Mutating a nanobody against a bacterial carboxymuconolactone decarboxylase-like protein

The target was a bacterial carboxymuconolactone decarboxylase-like domain-containing protein.

Target sequence: MSTQQEKDLLNKTAQNRGYTLEMHRIMAIADIEWAQKYNAFIEATYTGQRTLDRKTKELLQIVVEAALRADKEQIQAHVRVALQEGATPQEILEALQAVIAPMGALAFRRGLQAWAAETGFEIPEE

Starting nanobody, numbered sequentially along the chain: EVQLVESGGGLVQPGGSLRLSCTASGMIIRIIMMGWYRQAPGNQRELAATITNKGSLNYADSVKGRFTISRDKNTVYLQMNSLKPEDTAVYYCHLFALSSSRKLNDYWGQGTQVTVSS

Modelled complex:
């Protein structure tokens, strides 16, 4: 049974990020003091207001996670938030295209599949 | 060429309603996503609502429960209820589509002003 502190942390995480990941739910229970410090760091760098806007930070998240071969669903979460923050499907596609030379075609393929799923682009059959 | 024709903006009192519409025309092979983005003076463009060709919806948190997006073929609608002064912005129709004379791209309407004031 979650404590009120765990519920509050997860609610704030979902509100600030627009999603939660399994790691957020695990760490809220397993080590809430650490999770609170981690969330403060995330607010200072990622979800909080700074010079670089959230749209741009989401584009960076998408390309970095594609390069790291993150699961499609995790990249999709960032595509969705990028759209919510004012990015368009074309802008997200071009962000992935812009970095294909250093990250490689296999990483690009991961990003492209997540992008197609969230934008509704139908993947053609043979 | 692809064109987007918007209508439905205007001046309304707080709590009022407006319905925006936008029709896409021209040499379009496939519409993938249509929607509405908005921009208030001094702010960056933000999403209001989008709908994909598969019917998936995406709303800004600030408009959930008050705005409803729908689409009929090449026309997208935004029903805006319970309007607030912070909804005041230029609303731009957005189309993500494959055109016969152009590659896959974003297309934008001219924008329609929505003003919510007492």
């Amino acid at each position: 049974m979650s404590t009120q502190q765990e519920k509050d942390l997860l609610n704030k995480t979902a509100q600030n990020r627009g999603y939660t990941l399994e790691m957020h739910r695990i760490m809220a229970i397993a080590d809430i003091e650490w999770a609170q410090k981690y969330n403060a760091f995330i607010e200072a760098t990622y979800t909080g207001q700074r010079t670089l806007d959230r749209k741009t930070k989401e584009l960076l998240q998408i390309v970095v996670e594609a390069a790291l071969r993150a699961d499609k669903e995790q990249i999709q979460a960032h595509v969705r938030v990028a759209l919510q923050e004012g990015a368009t499907p074309q802008e997200i596609l071009e962000a992935l295209q812009a970095v294909i030379a250093p990250m490689g075609a296999l990483a690009f393929r991961r990003g492209l599949q997540a992008w197609a799923a969230e934008t509704g682009f139908e993947i053609p059959e043979e | 060429e692809v064109q987007l024709v918007e209508s439905g903006g205007g001046l309304v009192q707080p709590g009022g309603s407006l319905r925006l519409s936008c029709t896409a025309s021209g040499m379009i092979i496939r519409i993938i996503m249509m929607g509405w983005y908005r921009q208030a003076p001094g702010n960056q463009r933000e999403l209001a609502a989008t709908i994909t060709n598969k019917g998936s919806l995406n709303y800004a948190d600030s408009v959930k429960g008050r705005f409803t997006i729908s689409r009929d073929k090449n026309t997208v609608y935004l029903q805006m209820n319970s309007l607030k002064p912070e909804d005041t912005a230029v609303y731009y129709c957005h189309l993500f589509a494959l055109s016969s004379s152009r590659k896959l791209n974003d297309y934008w309407g001219q924008g329609t002003q929505v003003t919510v004031s007492s």

Every structure and binding outcome here came from computation, and none was measured in an experiment.

The first candidate put phenylalanine in place of the binder's Tyr59 in CDR2 and glutamate in place of Asp106 in CDR3. Our model estimated that binding was essentially unchanged, so the starting design remained the current lead. Glu106 did what aspartate had done, hydrogen-bonding to the target's Thr88 and resting against Thr88 and Gln90, which suggested room for a longer acid. CDR2 gained hydrogen bonds to the target's Gln84 and Arg80, while the binder's Thr52 lost touch with the target's Gly120.

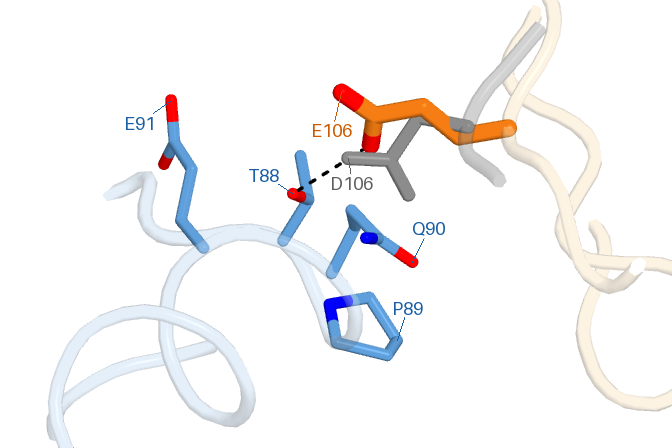
Glutamate in place of Asp106 near Thr88 and Gln90, with the old side chain gray, the new one orange and target residues blue. Dashes in these pictures mark polar contacts in a single prediction; the text follows the consensus of the predictions, so the two can differ.

Asparagine in place of the binder's Asp106 came next, and was predicted to be a large step back from the current lead. No reliable bound arrangement emerged, so there were no new contacts to inspect. Asparagine is about the size of aspartate and can still hydrogen-bond, but it is neutral. Since glutamate had been tolerated, the negative charge probably mattered beside the target's Thr88.

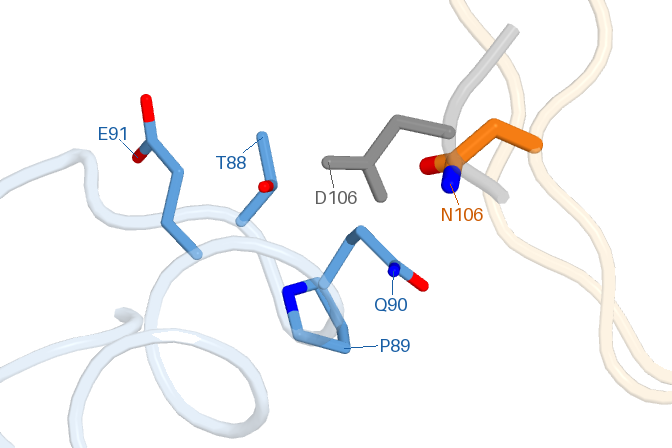
Asparagine in place of Asp106, with the target's Thr88, Pro89, Gln90 and Glu91.

Carrying aspartate in place of Thr52 in CDR2 and phenylalanine in place of Leu104 in CDR3, the nanobody was expected to attach far less firmly. Thr52 had lain against the target's Thr119 and Gly120, and Leu104 against its Phe121, but this candidate could not be placed with confidence. An acid near the target's Glu118 might have been repelled, or the larger ring might have fitted poorly. The two effects could not be separated.

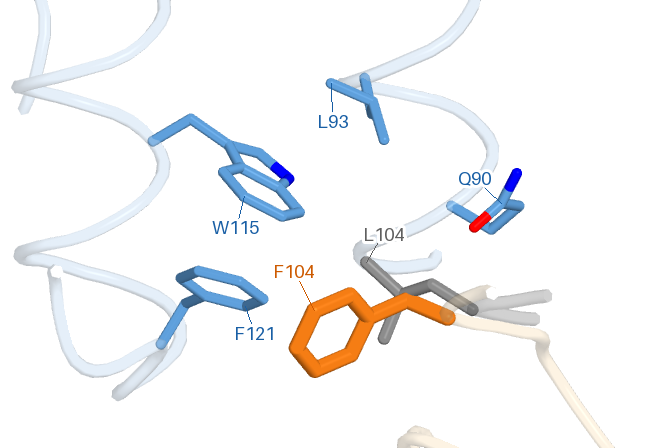
Phenylalanine in place of Leu104, laid onto the earlier design's pose, near the target's Trp115 and Phe121.

With leucine in place of Ile29 in CDR1 and asparagine in place of Thr52, predicted affinity was far higher, and this candidate became the current lead. Position 29 made no steady target contact before or after. Asn52 kept threonine's contacts with the target's Thr119 and Gly120 and added a hydrogen bond to the backbone of Glu118, while the binder's Lys54 settled against Gly120. A neutral amide plausibly suited the exposed backbone where this target helix ends. Still, Leu29 could have helped shape its loop, so neither mutation could claim the gain alone.

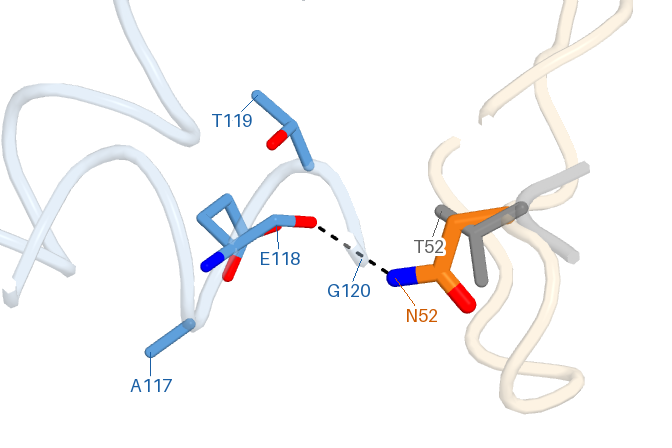
Asparagine in place of Thr52, beside the target's Glu118, Thr119 and Gly120.

Asparagine in place of Asp106 was then tried on this new lead, and modelled recognition of the target was much poorer. Once again, a binder whose aspartate had hydrogen-bonded to the target's Thr88 gave way to one with no dependable pose. Seeing this in two backgrounds strengthened the case for an acid here.

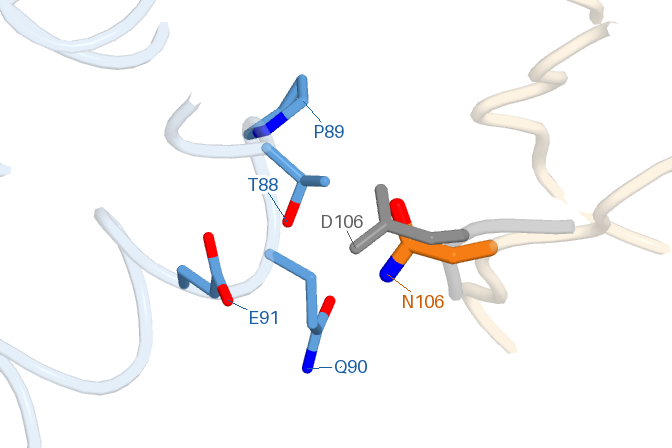
Asparagine in place of Asp106, near the target's Thr88 and Gln90.

For threonine in place of the binder's Asn58 in CDR2, the model estimated little change in binding, and the current lead stayed. Asn58 had touched the target's Arg80 and Gln84, hydrogen-bonding to the backbone of the former and also to the latter. Thr58 merely leaned on Gln84. In the framework, the binder's Tyr37 gained contact with the target's Thr88, and its Leu47 lost contact with Leu83. The asparagine's hydrogen bonds were apparently dispensable.

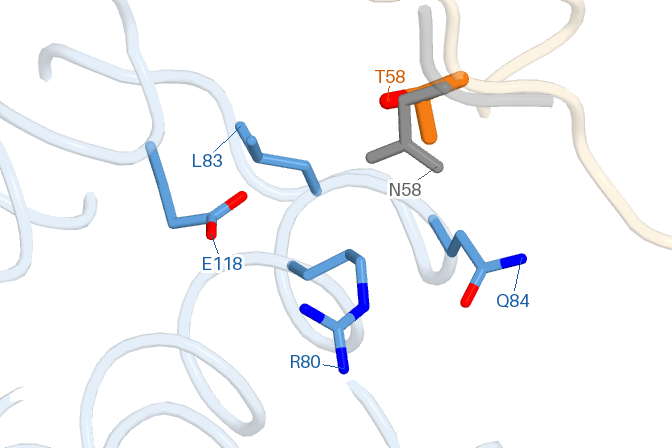
Threonine in place of Asn58, with the target's Arg80, Leu83 and Gln84.

The candidate with aspartate in place of Asn58 was computed to fall far behind the current lead. Asp58 still touched and hydrogen-bonded to the target's Gln84, but no longer engaged Arg80. Threonine had given up Arg80 at no real cost, so that loss alone was a poor explanation. The likelier problem was the negative charge, which found no salt bridge with Arg80 and sat in the neighborhood of the target's Glu118.

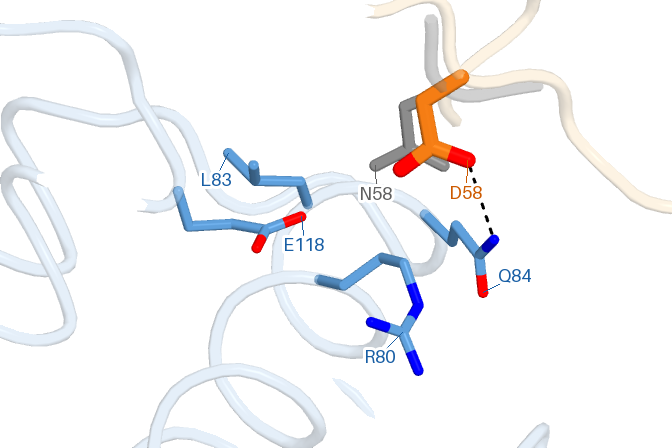
Aspartate in place of Asn58, with the target's Arg80, Gln84 and Glu118.

Given glycine in place of Asn105 in CDR3, the binder was predicted to hold the target more firmly, and this candidate became the current lead. Both residues only grazed the target's Gln90, so contacts did not explain the gain. Glycine allows backbone angles that other residues find difficult, and it may have eased the loop between the binder's Leu104 and Asp106, both of which met the target.

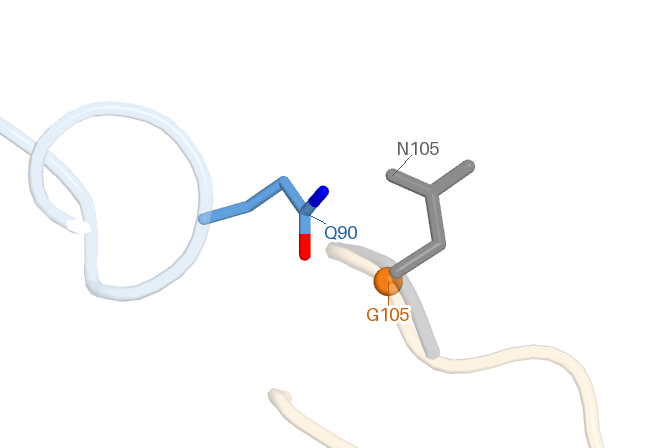
Glycine in place of Asn105, near the target's Gln90.

Aspartate in place of the binder's Tyr59 gave similar predicted affinity and was not carried forward. In the current lead, this position hydrogen-bonded to the target's Gln84 through its own backbone, and aspartate preserved that bond. A backbone contact can survive very different side chains, which probably explained why both phenylalanine and aspartate were tolerated.

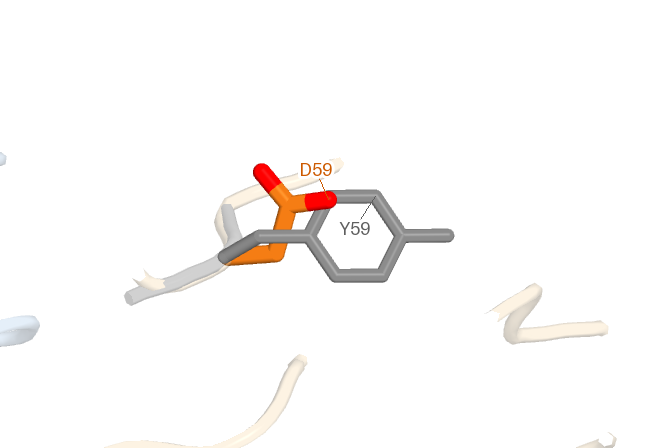
Aspartate in place of Tyr59, with no target residue close enough to be drawn.

In the candidate with glutamate in place of Asn58 and arginine in place of Asp106, predicted recognition was far poorer. The old residues had hydrogen-bonded to the target's Arg80 and Gln84, and to its Thr88, respectively; the new pair yielded no trustworthy complex. Either mutation could have been responsible, since one put an acid where aspartate had fared badly and the other reversed a charge that had seemed important.

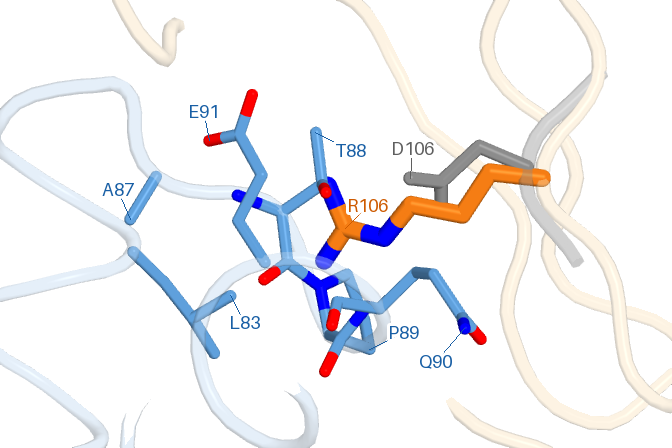
Arginine in place of Asp106, laid onto the earlier design's pose, near the target's Thr88, Gln90 and Glu91.

Our model estimated that serine in place of Ile32 together with histidine in place of Met33, both in CDR1, sharply diminished binding. Ile32 had packed against the target's Gly120 and Phe121, whereas the small, polar serine only brushed that stretch. His33 still met the target's Pro89, as methionine had. The binder's framework also loosened, with Gln44 losing its packing on the target's Asp53, and Arg45 and Leu47 losing hydrogen bonds to the backbone of Gly86 and Gln84. Reduced hydrophobic cover in CDR1 may have unsettled the wider interface, though neither mutation was tested alone.

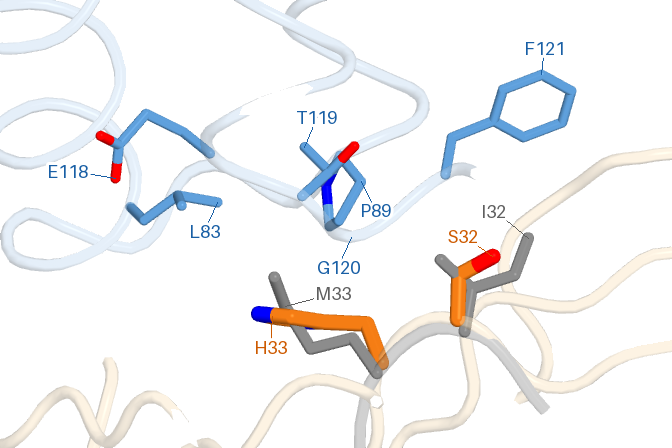
Serine in place of Ile32 and histidine in place of Met33, with the target's Pro89, Gly120 and Phe121.

Alanine in place of Asn52, paired with leucine in place of Phe96 in CDR3, was predicted to be a major regression from the current lead. No convincing bound structure resulted. Alanine could not supply Asn52's side-chain hydrogen bond to the target's Glu118 backbone, and leucine offered less surface than the ring that had spanned the target's Pro89, Gln90 and Trp115. Either loss, or both, could have mattered.

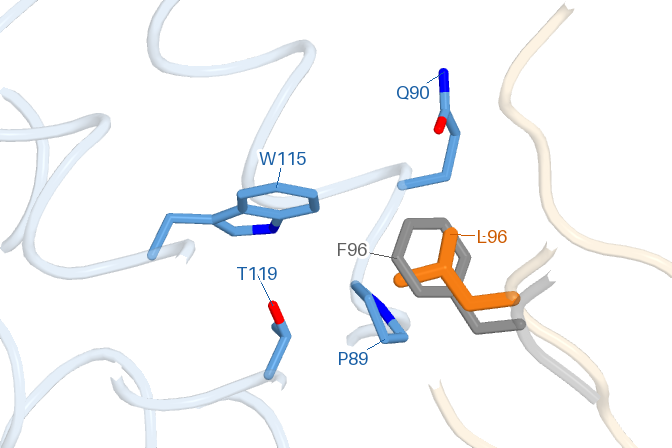
Leucine in place of Phe96, with the target's Pro89, Gln90 and Trp115.

Carrying tyrosine in place of His94 and tryptophan in place of Leu104, both in CDR3, the binder was expected to attach much more weakly. Tyr94 kept the contact with the target's Pro89 and added Thr88, which the binder's Tyr37 also reached, and Trp104 still lay against Phe121. However, the binder's Gln44 let go of the target's Asp53, and Arg45 lost its hydrogen bond to the Gly86 backbone. One or both bulkier rings may have levered the framework away.

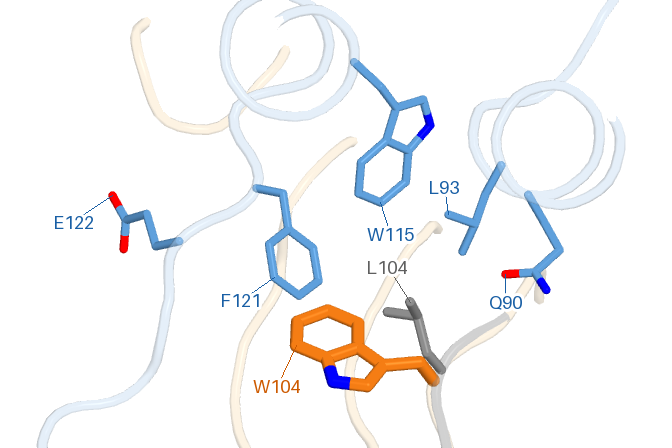
Tryptophan in place of Leu104, near the target's Leu93, Trp115 and Phe121.

With only valine in place of the binder's Leu104, predicted affinity was lower than for the current lead. Valine still touched the target's Phe121, and the binder's His94 picked up Thr88, so no lost contact accounted for the drop. The shorter, branched side chain perhaps fitted less snugly. Both candidates with aromatics here had also lost ground, pointing to leucine as a good size, although each had carried a second mutation.

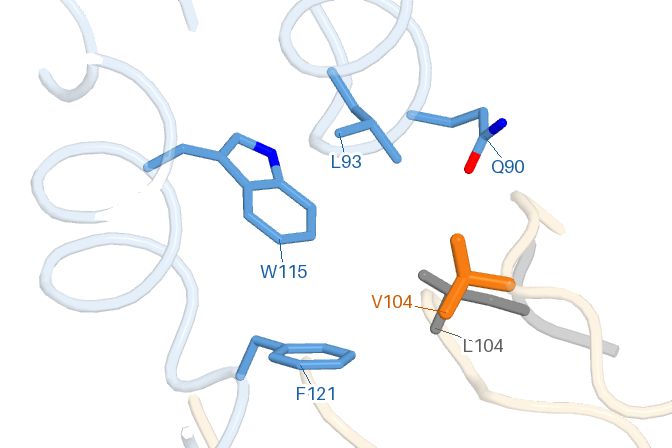
Valine in place of Leu104, near the target's Trp115 and Phe121.

In the candidate with arginine in place of Phe96 and asparagine in place of Gly105, modelled recognition was far poorer. It had no credible pose. Arginine brought a charge to where phenylalanine had covered the target's Pro89, Gln90 and Trp115, a largely nonpolar patch. Restoring Asn105 undid an earlier gain, but previous leads had docked with it, so arginine was the stronger suspect.

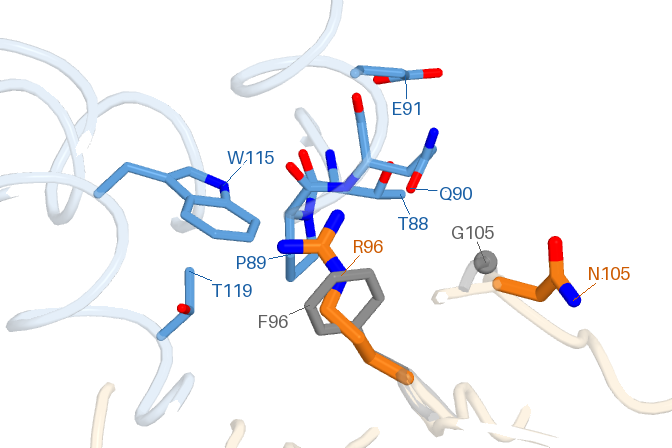
Arginine in place of Phe96 and asparagine in place of Gly105, laid onto the earlier design's pose, with the target's Pro89, Gln90 and Trp115.

The best design overall carried Leu29, Asn52 and Gly105. It was predicted to bind far better than the starting nanobody, with moderate confidence in the modelled interface.

Final sequence: EVQLVESGGGLVQPGGSLRLSCTASGMILRIIMMGWYRQAPGNQRELAATINNKGSLNYADSVKGRFTISRDKNTVYLQMNSLKPEDTAVYYCHLFALSSSRKLGDYWGQGTQVTVSS

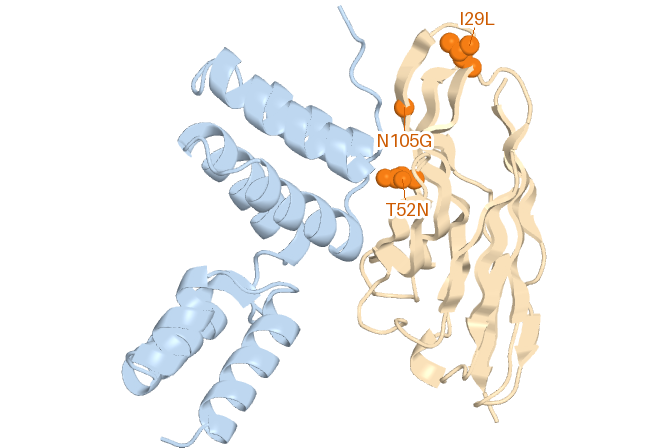
The final complex, with the target pale blue, the binder pale orange and the side chains that differ from the start as orange spheres.

The predictions favored a binder with an acid at 106 facing the target's Thr88, and nonpolar cover over its Pro89, Trp115 and Phe121. That cover came from the binder's Ile32, Met33, Phe96 and Leu104, with His94 alongside, though only Leu104 was probed alone. They also favored a neutral amide at 52 beside the target's Glu118 backbone, introduced together with Leu29, and glycine at 105. Position 58 accepted neutral, polar asparagine or threonine, while 59 was permissive. The binder's framework residues Tyr37, Gln44, Arg45, Leu47 and Trp108 were never varied but formed much of the interface, including a salt bridge from Arg45 to the target's Glu91.

The clearest things the predictions disfavored were removing the charge at 106, putting aspartate at 58 and shortening Leu104. With less certainty, because the mutations came in pairs, they also argued against aspartate or alanine at 52, polar residues at 32 and 33, replacing Phe96, and larger rings at 94 and 104.